The target is 3-hydroxyacyl-[acyl-carrier-protein] dehydratase from Spirochaetota.

Target sequence: MAAFTDIETLLPHRKPFLFVDTIESYDDNGCVCTRKFTDEDFFFKGHFPEYPVVPGVILIETMAQGGGAALSLQKKFEEGSLFFLATVDKVKFRHQVRPGDTVRMEVTNLRATPHMVKQAGKAYVGETLCAEAEWMCLVGSADSAK

Starting minibinder: GEIKYFTETENIFIIFAVIMAYRKEKGFSDDEVMDIIDELHDEVMEKKFPADGLVELVEFLRDKVLAR

Predicted starting complex, target first:
Amino acid sequence: MAAFTDIETLLPHRKPFLFVDTIESYDDNGCVCTRKFTDEDFFFKGHFPEYPVVPGVILIETMAQGGGAALSLQKKFEEGSLFFLATVDKVKFRHQVRPGDTVRMEVTNLRATPHMVKQAGKAYVGETLCAEAEWMCLVGSADSAK
Amino acid sequence: GEIKYFTETENIFIIFAVIMAYRKEKGFSDDEVMDIIDELHDEVMEKKFPADGLVELVEFLRDKVLAR
Repeated sequence: MAAFTDIETLLPHRKPFLFVDTIESYDDNGCVCTRKFTDEDFFFKGHFPEYPVVPGVILIETMAQGGGAALSLQKKFEEGSLFFLATVDKVKFRHQVRPGDTVRMEVTNLRATPHMVKQAGKAYVGETLCAEAEWMCLVGSADSAK
Repeated sequence: GEIKYFTETENIFIIFAVIMAYRKEKGFSDDEVMDIIDELHDEVMEKKFPADGLVELVEFLRDKVLAR
């Protein structure tokens, strides 16, 4: 199976705050997703103008988006579900990610309930582990009229 | 006029906020937080709190969380 790339069908996020390019694989235990960061990404203009580097918080958000997209692809939640970061723990940033880097993110499903998910993630460039974290998201509805 | 209710998403955020306000005192694990949210969500959806009754909802949730 080719990697899944139609991420906007899985998440409510849109550019400029949609960071996942592909879901490479998934199963009940987690997923592998990817993102190529380029010099066109908005945050490089300010972080930092003379030393562009992906902000650590963007790496965490990207992994959480990938984890949520994979769960949506598996039909674990209603269409249009929102994943709100509620906690982030055990964060380590080990190596910088720069424009031109492709990040492979390995996300593990630690627990999912109807209203919360707990996941862990590791972000790699090639064989280099660049970042890791655990997080919990609240799961809500995109339809605020409900 | 008409009675407005909290949305499902608003209820989940309120429930989470109340649980987290007592989390350190009660010693709730991540698993317990996740279990309590589901339980309290079911109770809140059954009881139906008007949106202008935030104090009543918070007091209900507090009593439930403290009883655990």

Every structure and every effect on binding described here is a computed prediction, not a measurement.

Do M20I and D35I make the binder stick better to the target? No, predicted binding is far worse, and the starting sequence remains the working design. The binder's Met20 only grazes the target's Thr87, but Asp35 forms a salt bridge with the target's Arg111, which isoleucine cannot do. That loss may matter, though the candidate cannot be placed reliably on the target, so its contacts are unknown.

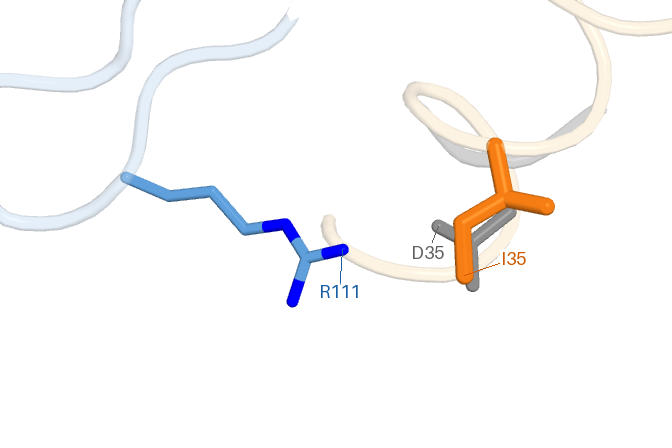
D35I beside the target's Arg111, with the old side chain gray, the new one orange and target residues blue. Here and below, any dashes link polar atoms that lie close in one sampled model; the text follows the consensus of the predictions, so the two can differ.

Do I12R and D38H help or harm binding? They harm it greatly in the prediction, which finds no dependable bound arrangement. In the working design, Ile12 rests against the target's His115, and Asp38 brushes the target's Thr113, Pro114 and His115. A long, charged arginine may fit poorly in the isoleucine's place, but either mutation could be responsible.

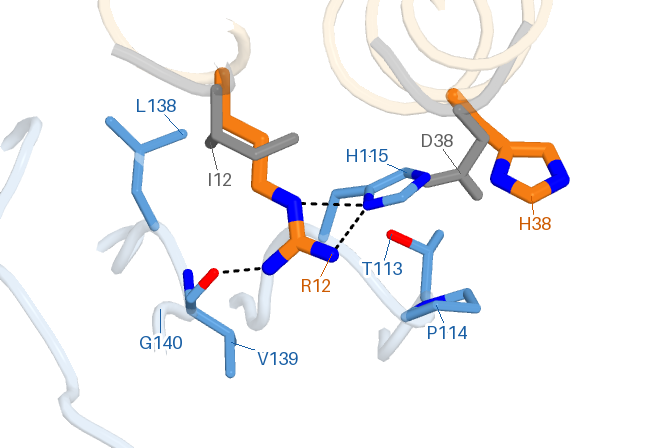
I12R and D38H with the target's Thr113, Pro114, His115 and Leu138.

Is the candidate with D38E and H41F predicted to improve on the working design? Yes, it is an improvement, and both mutations are carried forward. Where Asp38 hardly reached the target, Glu38 lies against Thr113, Pro114 and His115, hydrogen bonding to Thr113 and to the side chain and backbone of His115. The extra methylene probably brings the carboxylate within reach. Phe41 gives up the histidine's hydrogen bond to the target's His115 but still leans on it, and the binder's Val33 now meets the target's Met116. The two mutations' shares of the gain cannot be separated.

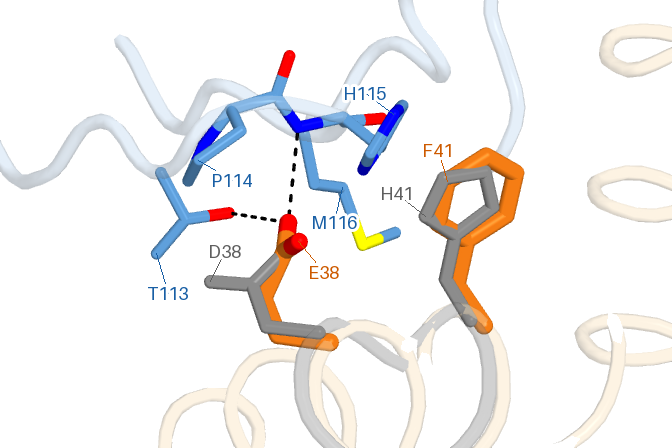
D38E and H41F with the target's Thr113, Pro114, His115 and Met116.

Would one expect E8D and F16Y to weaken binding? No, comparable binding is expected, and neither is kept. The binder's position 8 trades a contact with the target's Ser144 for a salt bridge to Lys146. Tyr16 covers the target's Ala86, Met116 and Leu138 just as phenylalanine does, suggesting that this patch accepts either aromatic ring.

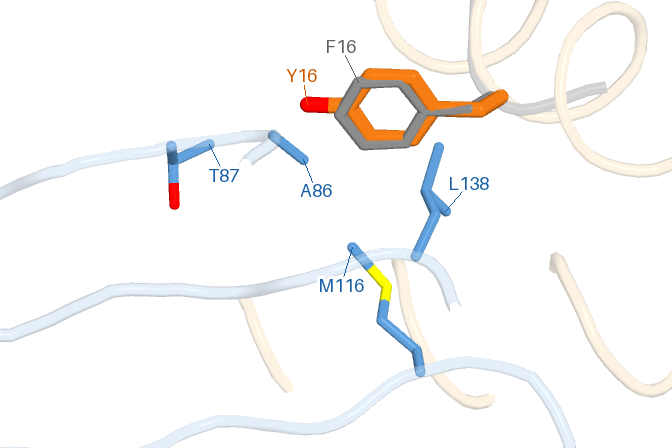
F16Y with the target's Ala86, Thr87, Met116 and Leu138.

Does the binder hold on better with I37L and V55E? Yes, predicted binding improves, and this candidate becomes the working design. Leu37 sits against the target's Met116, as isoleucine did, while position 55, on the third helix, has no lasting target contact before or after. An unfavorable approach between the binder's Asp30 and the target's Asp89 disappears. Leucine suits helices better than isoleucine and may settle the second helix, but the contacts do not show which mutation matters.

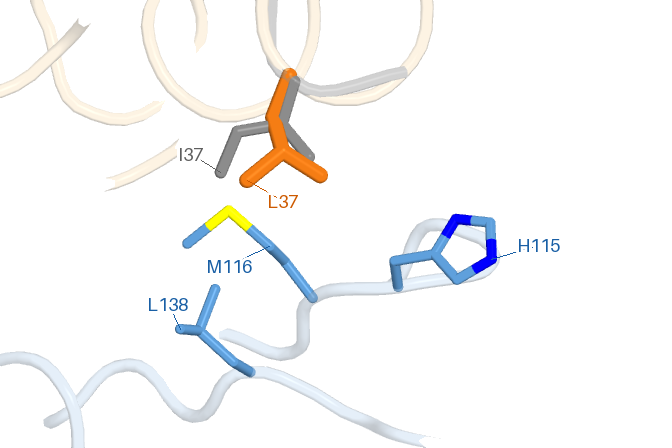
I37L with the target's His115, Met116 and Leu138.

Do F13Y and D35E help or harm? They harm predicted binding and are dropped. Tyr13 keeps the phenylalanine's contacts with the target's Phe84 and Leu138, and Glu35 keeps the salt bridge to the target's Arg111 while also lying against it. The binder's Asp31 and Met34 gain contact with the target's Arg111 and Ala112, respectively. These contacts do not explain the decline.

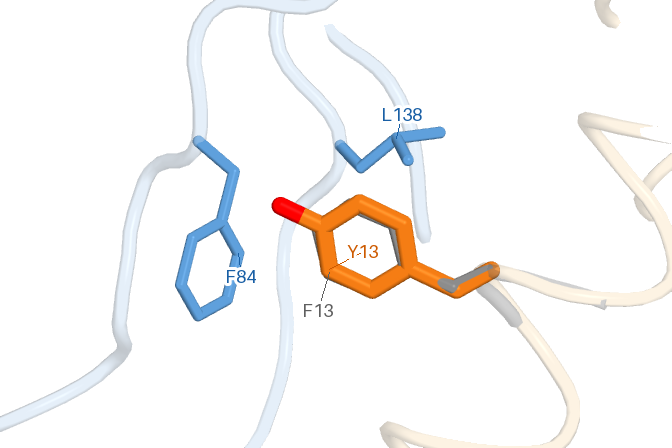
F13Y with the target's Phe84 and Leu138.

Are D31T and E38P predicted to be an improvement? No, they are a large step backward. Thr31 still touches the target's Arg111 but loses the aspartate's salt bridge and backbone hydrogen bond. Pro38 meets only the target's Pro114, without the glutamate's hydrogen bonds, and the binder's Met34 and Leu37 shift their contacts. Lost polar pairings and proline's tendency to distort a helix are both plausible causes.

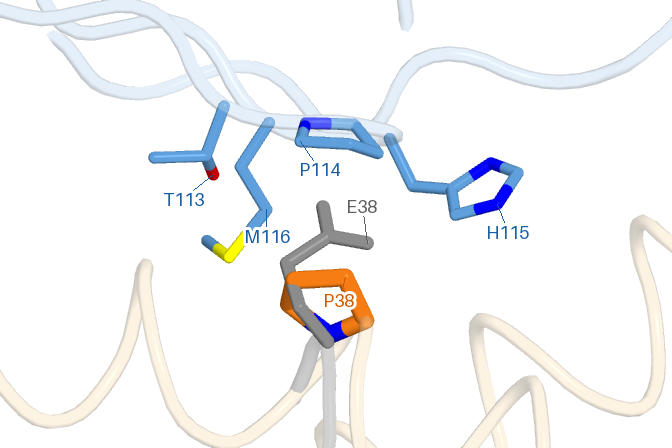
E38P with the target's Thr113, Pro114, His115 and Met116.

Should the candidate with R23K and M34V bind less well? Yes, weaker binding is anticipated. The binder's Met34 stretches across the target's Arg111, Thr113, Met116, Val117, Lys118 and Met136, whereas valine reaches only Arg111, Thr113 and Met116. The short, branched side chain probably leaves this surface underfilled. Lys23 also loses the arginine's faint contact with the target's Met136 and may share the blame.

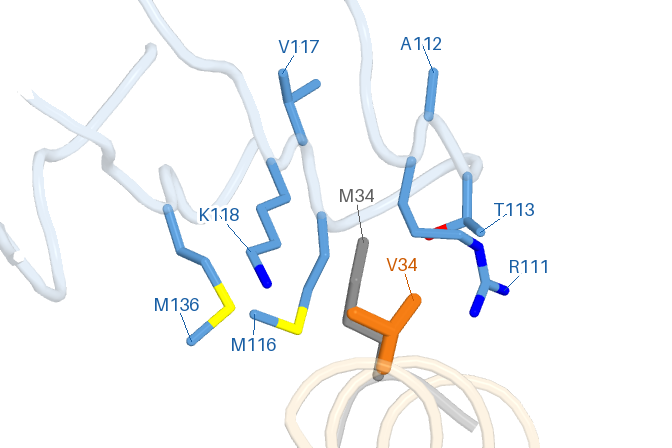
M34V with the target's Arg111, Thr113, Met116, Val117, Lys118 and Met136.

Do E8G and R23E tighten the binder's grip? No, predicted binding is far worse, with no trustworthy placement on the target. The binder's Glu8 and Arg23 only skim the target's Ser144 and Met136, respectively, so their contacts explain little. Glycine may loosen the first helix, or the charge reversal may add repulsion near the target's acidic residues.

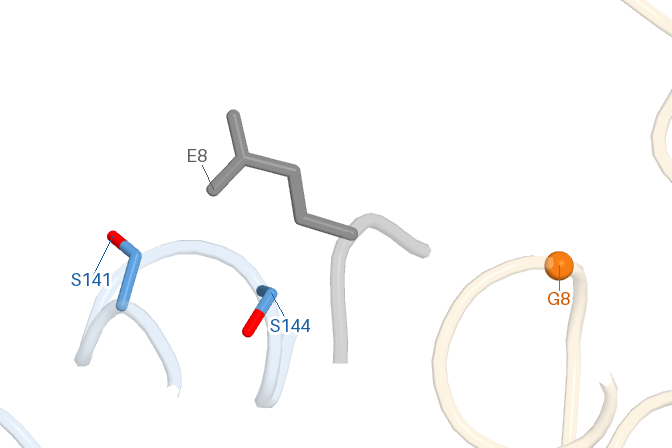
E8G, laid onto the earlier design's pose, with the target's Ser141 and Ser144.

Are T7Q and F16I helpful or harmful? They are predicted to be very harmful. Thr7 touches the target's Ser144 and hydrogen bonds to its backbone, while Gln7 rests on the target's Ala145 instead. Ile16 retains the target's Met116 and Leu138 but loses Ala86, suggesting that it cannot span the patch as a ring does. The binder's Asp30 also ends up near the target's like-charged Asp89 and Glu134.

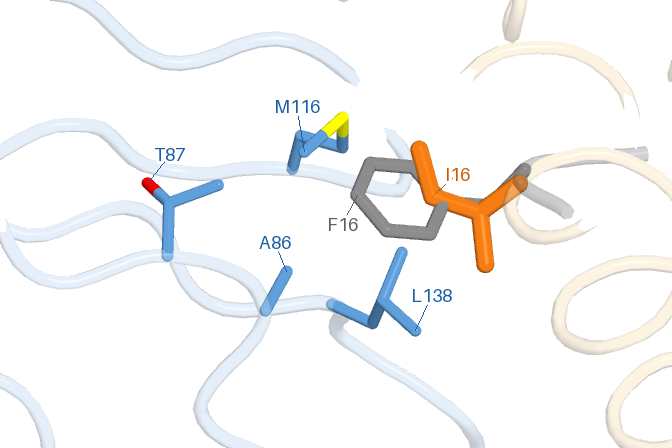
F16I with the target's Ala86, Thr87, Met116 and Leu138.

Does the prediction put D30Y and E38Y ahead of the working design? No, it puts them far behind and yields no reliable complex. Asp30 lies against the target's Lys118 and Met136 and forms a salt bridge with the lysine, while Glu38 hydrogen bonds to the target's Thr113 and His115. Bulky, neutral tyrosines probably cannot stand in for these carboxylates.

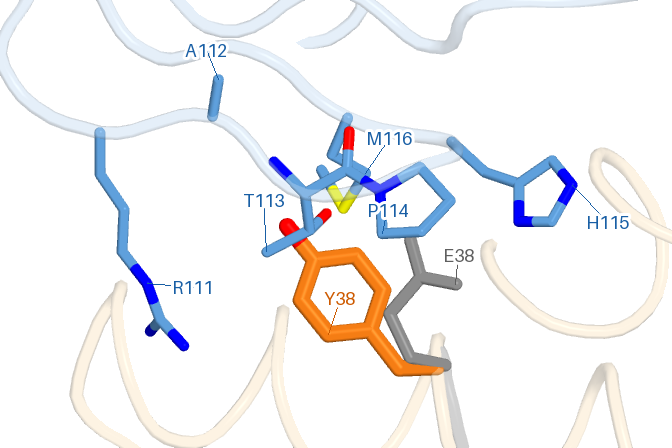
E38Y, laid onto the earlier design's pose, with the target's Thr113, Pro114 and His115.

Would one anticipate weaker binding with D31E and V33I? Yes, the predicted binding is weaker. Glu31 keeps the backbone hydrogen bond to the target's Arg111, but its salt bridge moves from Arg111 to Lys118, already paired with the binder's Asp30. Ile33 presses on the target's Met116, which valine only brushes. The longer acid may be choosing a less useful partner, though neither mutation is tested alone.

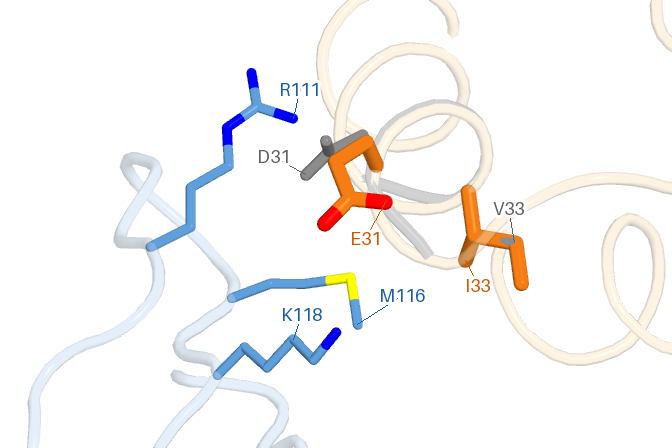
D31E and V33I with the target's Arg111, Met116 and Lys118.

Do D30E and L37I make the binder stick better? No, they make modelled binding much worse. Glu30 preserves the salt bridge to the target's Lys118 and the contact with Met136, but comes close to the target's Asp89 and Glu134, where repulsion is likely. Ile37 still meets the target's Met116, yet it reverses one of the mutations adopted earlier and may also contribute.

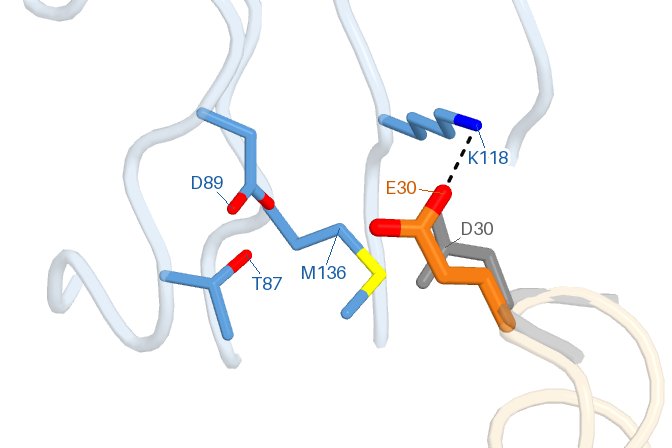
D30E with the target's Thr87, Asp89, Lys118 and Met136.

Do R23K and E38D help or hurt? They hurt predicted binding. Lys23 again loses the arginine's light touch on the target's Met136. Asp38 rests only on the target's Pro114, losing the hydrogen bonds to Thr113 and His115, although the binder's Leu37 now reaches His115. Since the charge at position 38 is unchanged, this suggests that length matters there, with R23K a possible second cause.

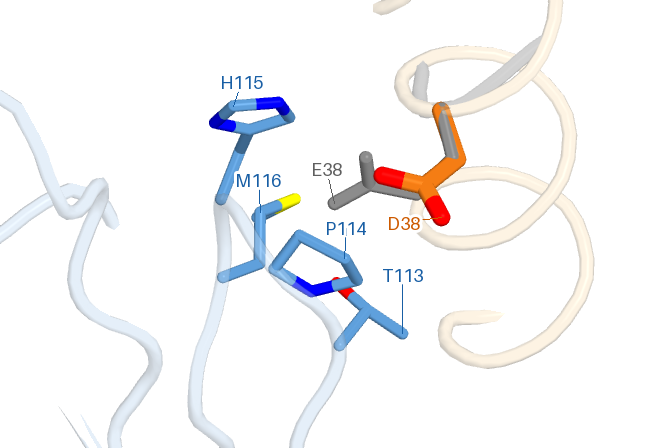
E38D with the target's Thr113, Pro114, His115 and Met116.

Is the candidate with F16L and F41L a predicted improvement? No, it is a long step backward. Leu16 keeps only the target's Leu138, letting go of Ala86 and Met116, while Leu41 stays against the target's His115 as phenylalanine did. Alongside the tyrosine and isoleucine candidates, this suggests that position 16 needs an aromatic ring's breadth, although losing the ring at position 41 may also be costly.

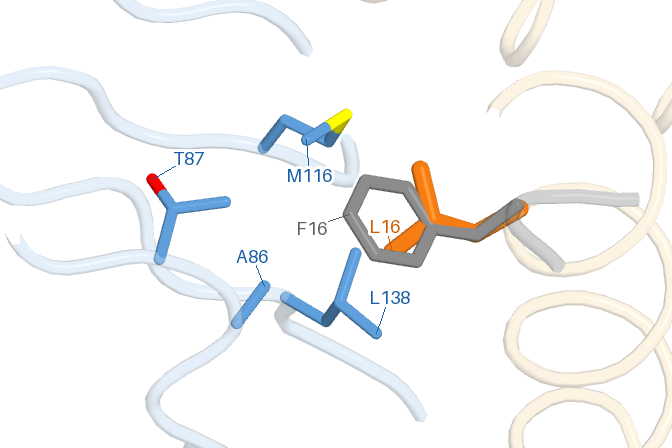
F16L with the target's Ala86, Thr87, Met116 and Leu138.

Would one expect D30L and E38K to bind less well than the working design? Yes, far weaker binding is expected, and the binder's position on the target becomes uncertain. Leucine cannot form Asp30's salt bridge with the target's Lys118. Lysine replaces Glu38's hydrogen bond acceptors with a positive donor, probably a poor match for the target's Thr113 and His115.

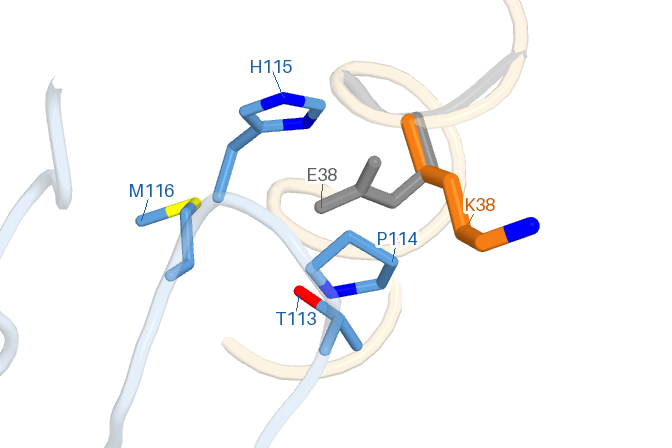
E38K, laid onto the earlier design's pose, with the target's Thr113, Pro114 and His115.

Do E8A and F13I strengthen binding? No, predicted binding stays roughly where it was, and the working design is unchanged. Ala8 loses the glutamate's slight contact with the target's Ser144. Ile13 only grazes the target's Leu138, where phenylalanine lies against both Phe84 and Leu138. The ring at position 13 therefore seems more dispensable than the one at position 16.

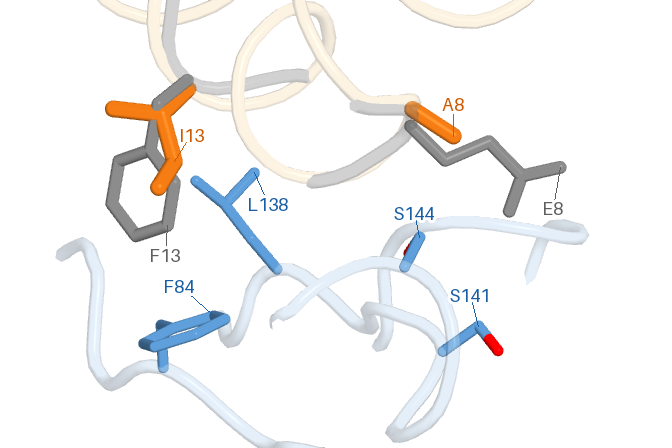
F13I and E8A with the target's Phe84, Leu138, Ser141 and Ser144.

Which design comes out best overall? It is the one carrying I37L, D38E, H41F and V55E, predicted to bind far better than the start and with a confidently modelled interface.

Final sequence: GEIKYFTETENIFIIFAVIMAYRKEKGFSDDEVMDILEELFDEVMEKKFPADGLEELVEFLRDKVLAR

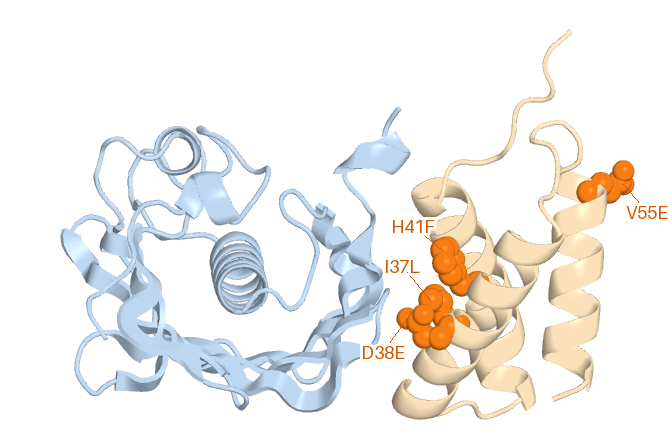
The final complex, with the target pale blue, the binder pale orange and side chains that differ from the start as orange spheres.

What does this target want from a binder? With the caution that every mutation comes paired with another, the predictions favor a hydrophobic center edged by acids of the proper length. The center takes an aromatic ring at binder position 16 over the target's Ala86, Met116 and Leu138, a long methionine at 34 and leucine at 37. The binder's Ile12 and Phe41 accompany these against the target's His115, while positions 8 and 13 tolerate some change.

At the edge, the predictions favor glutamate at 38, reaching the target's Thr113 and His115, and aspartates at 30 for the target's Lys118 and at 31 and 35 for its Arg111. They disfavor smaller aliphatic side chains at 16 and 34, removing or resizing those acids, proline in the second helix, and negative charge that strays toward the target's Asp89 and Glu134.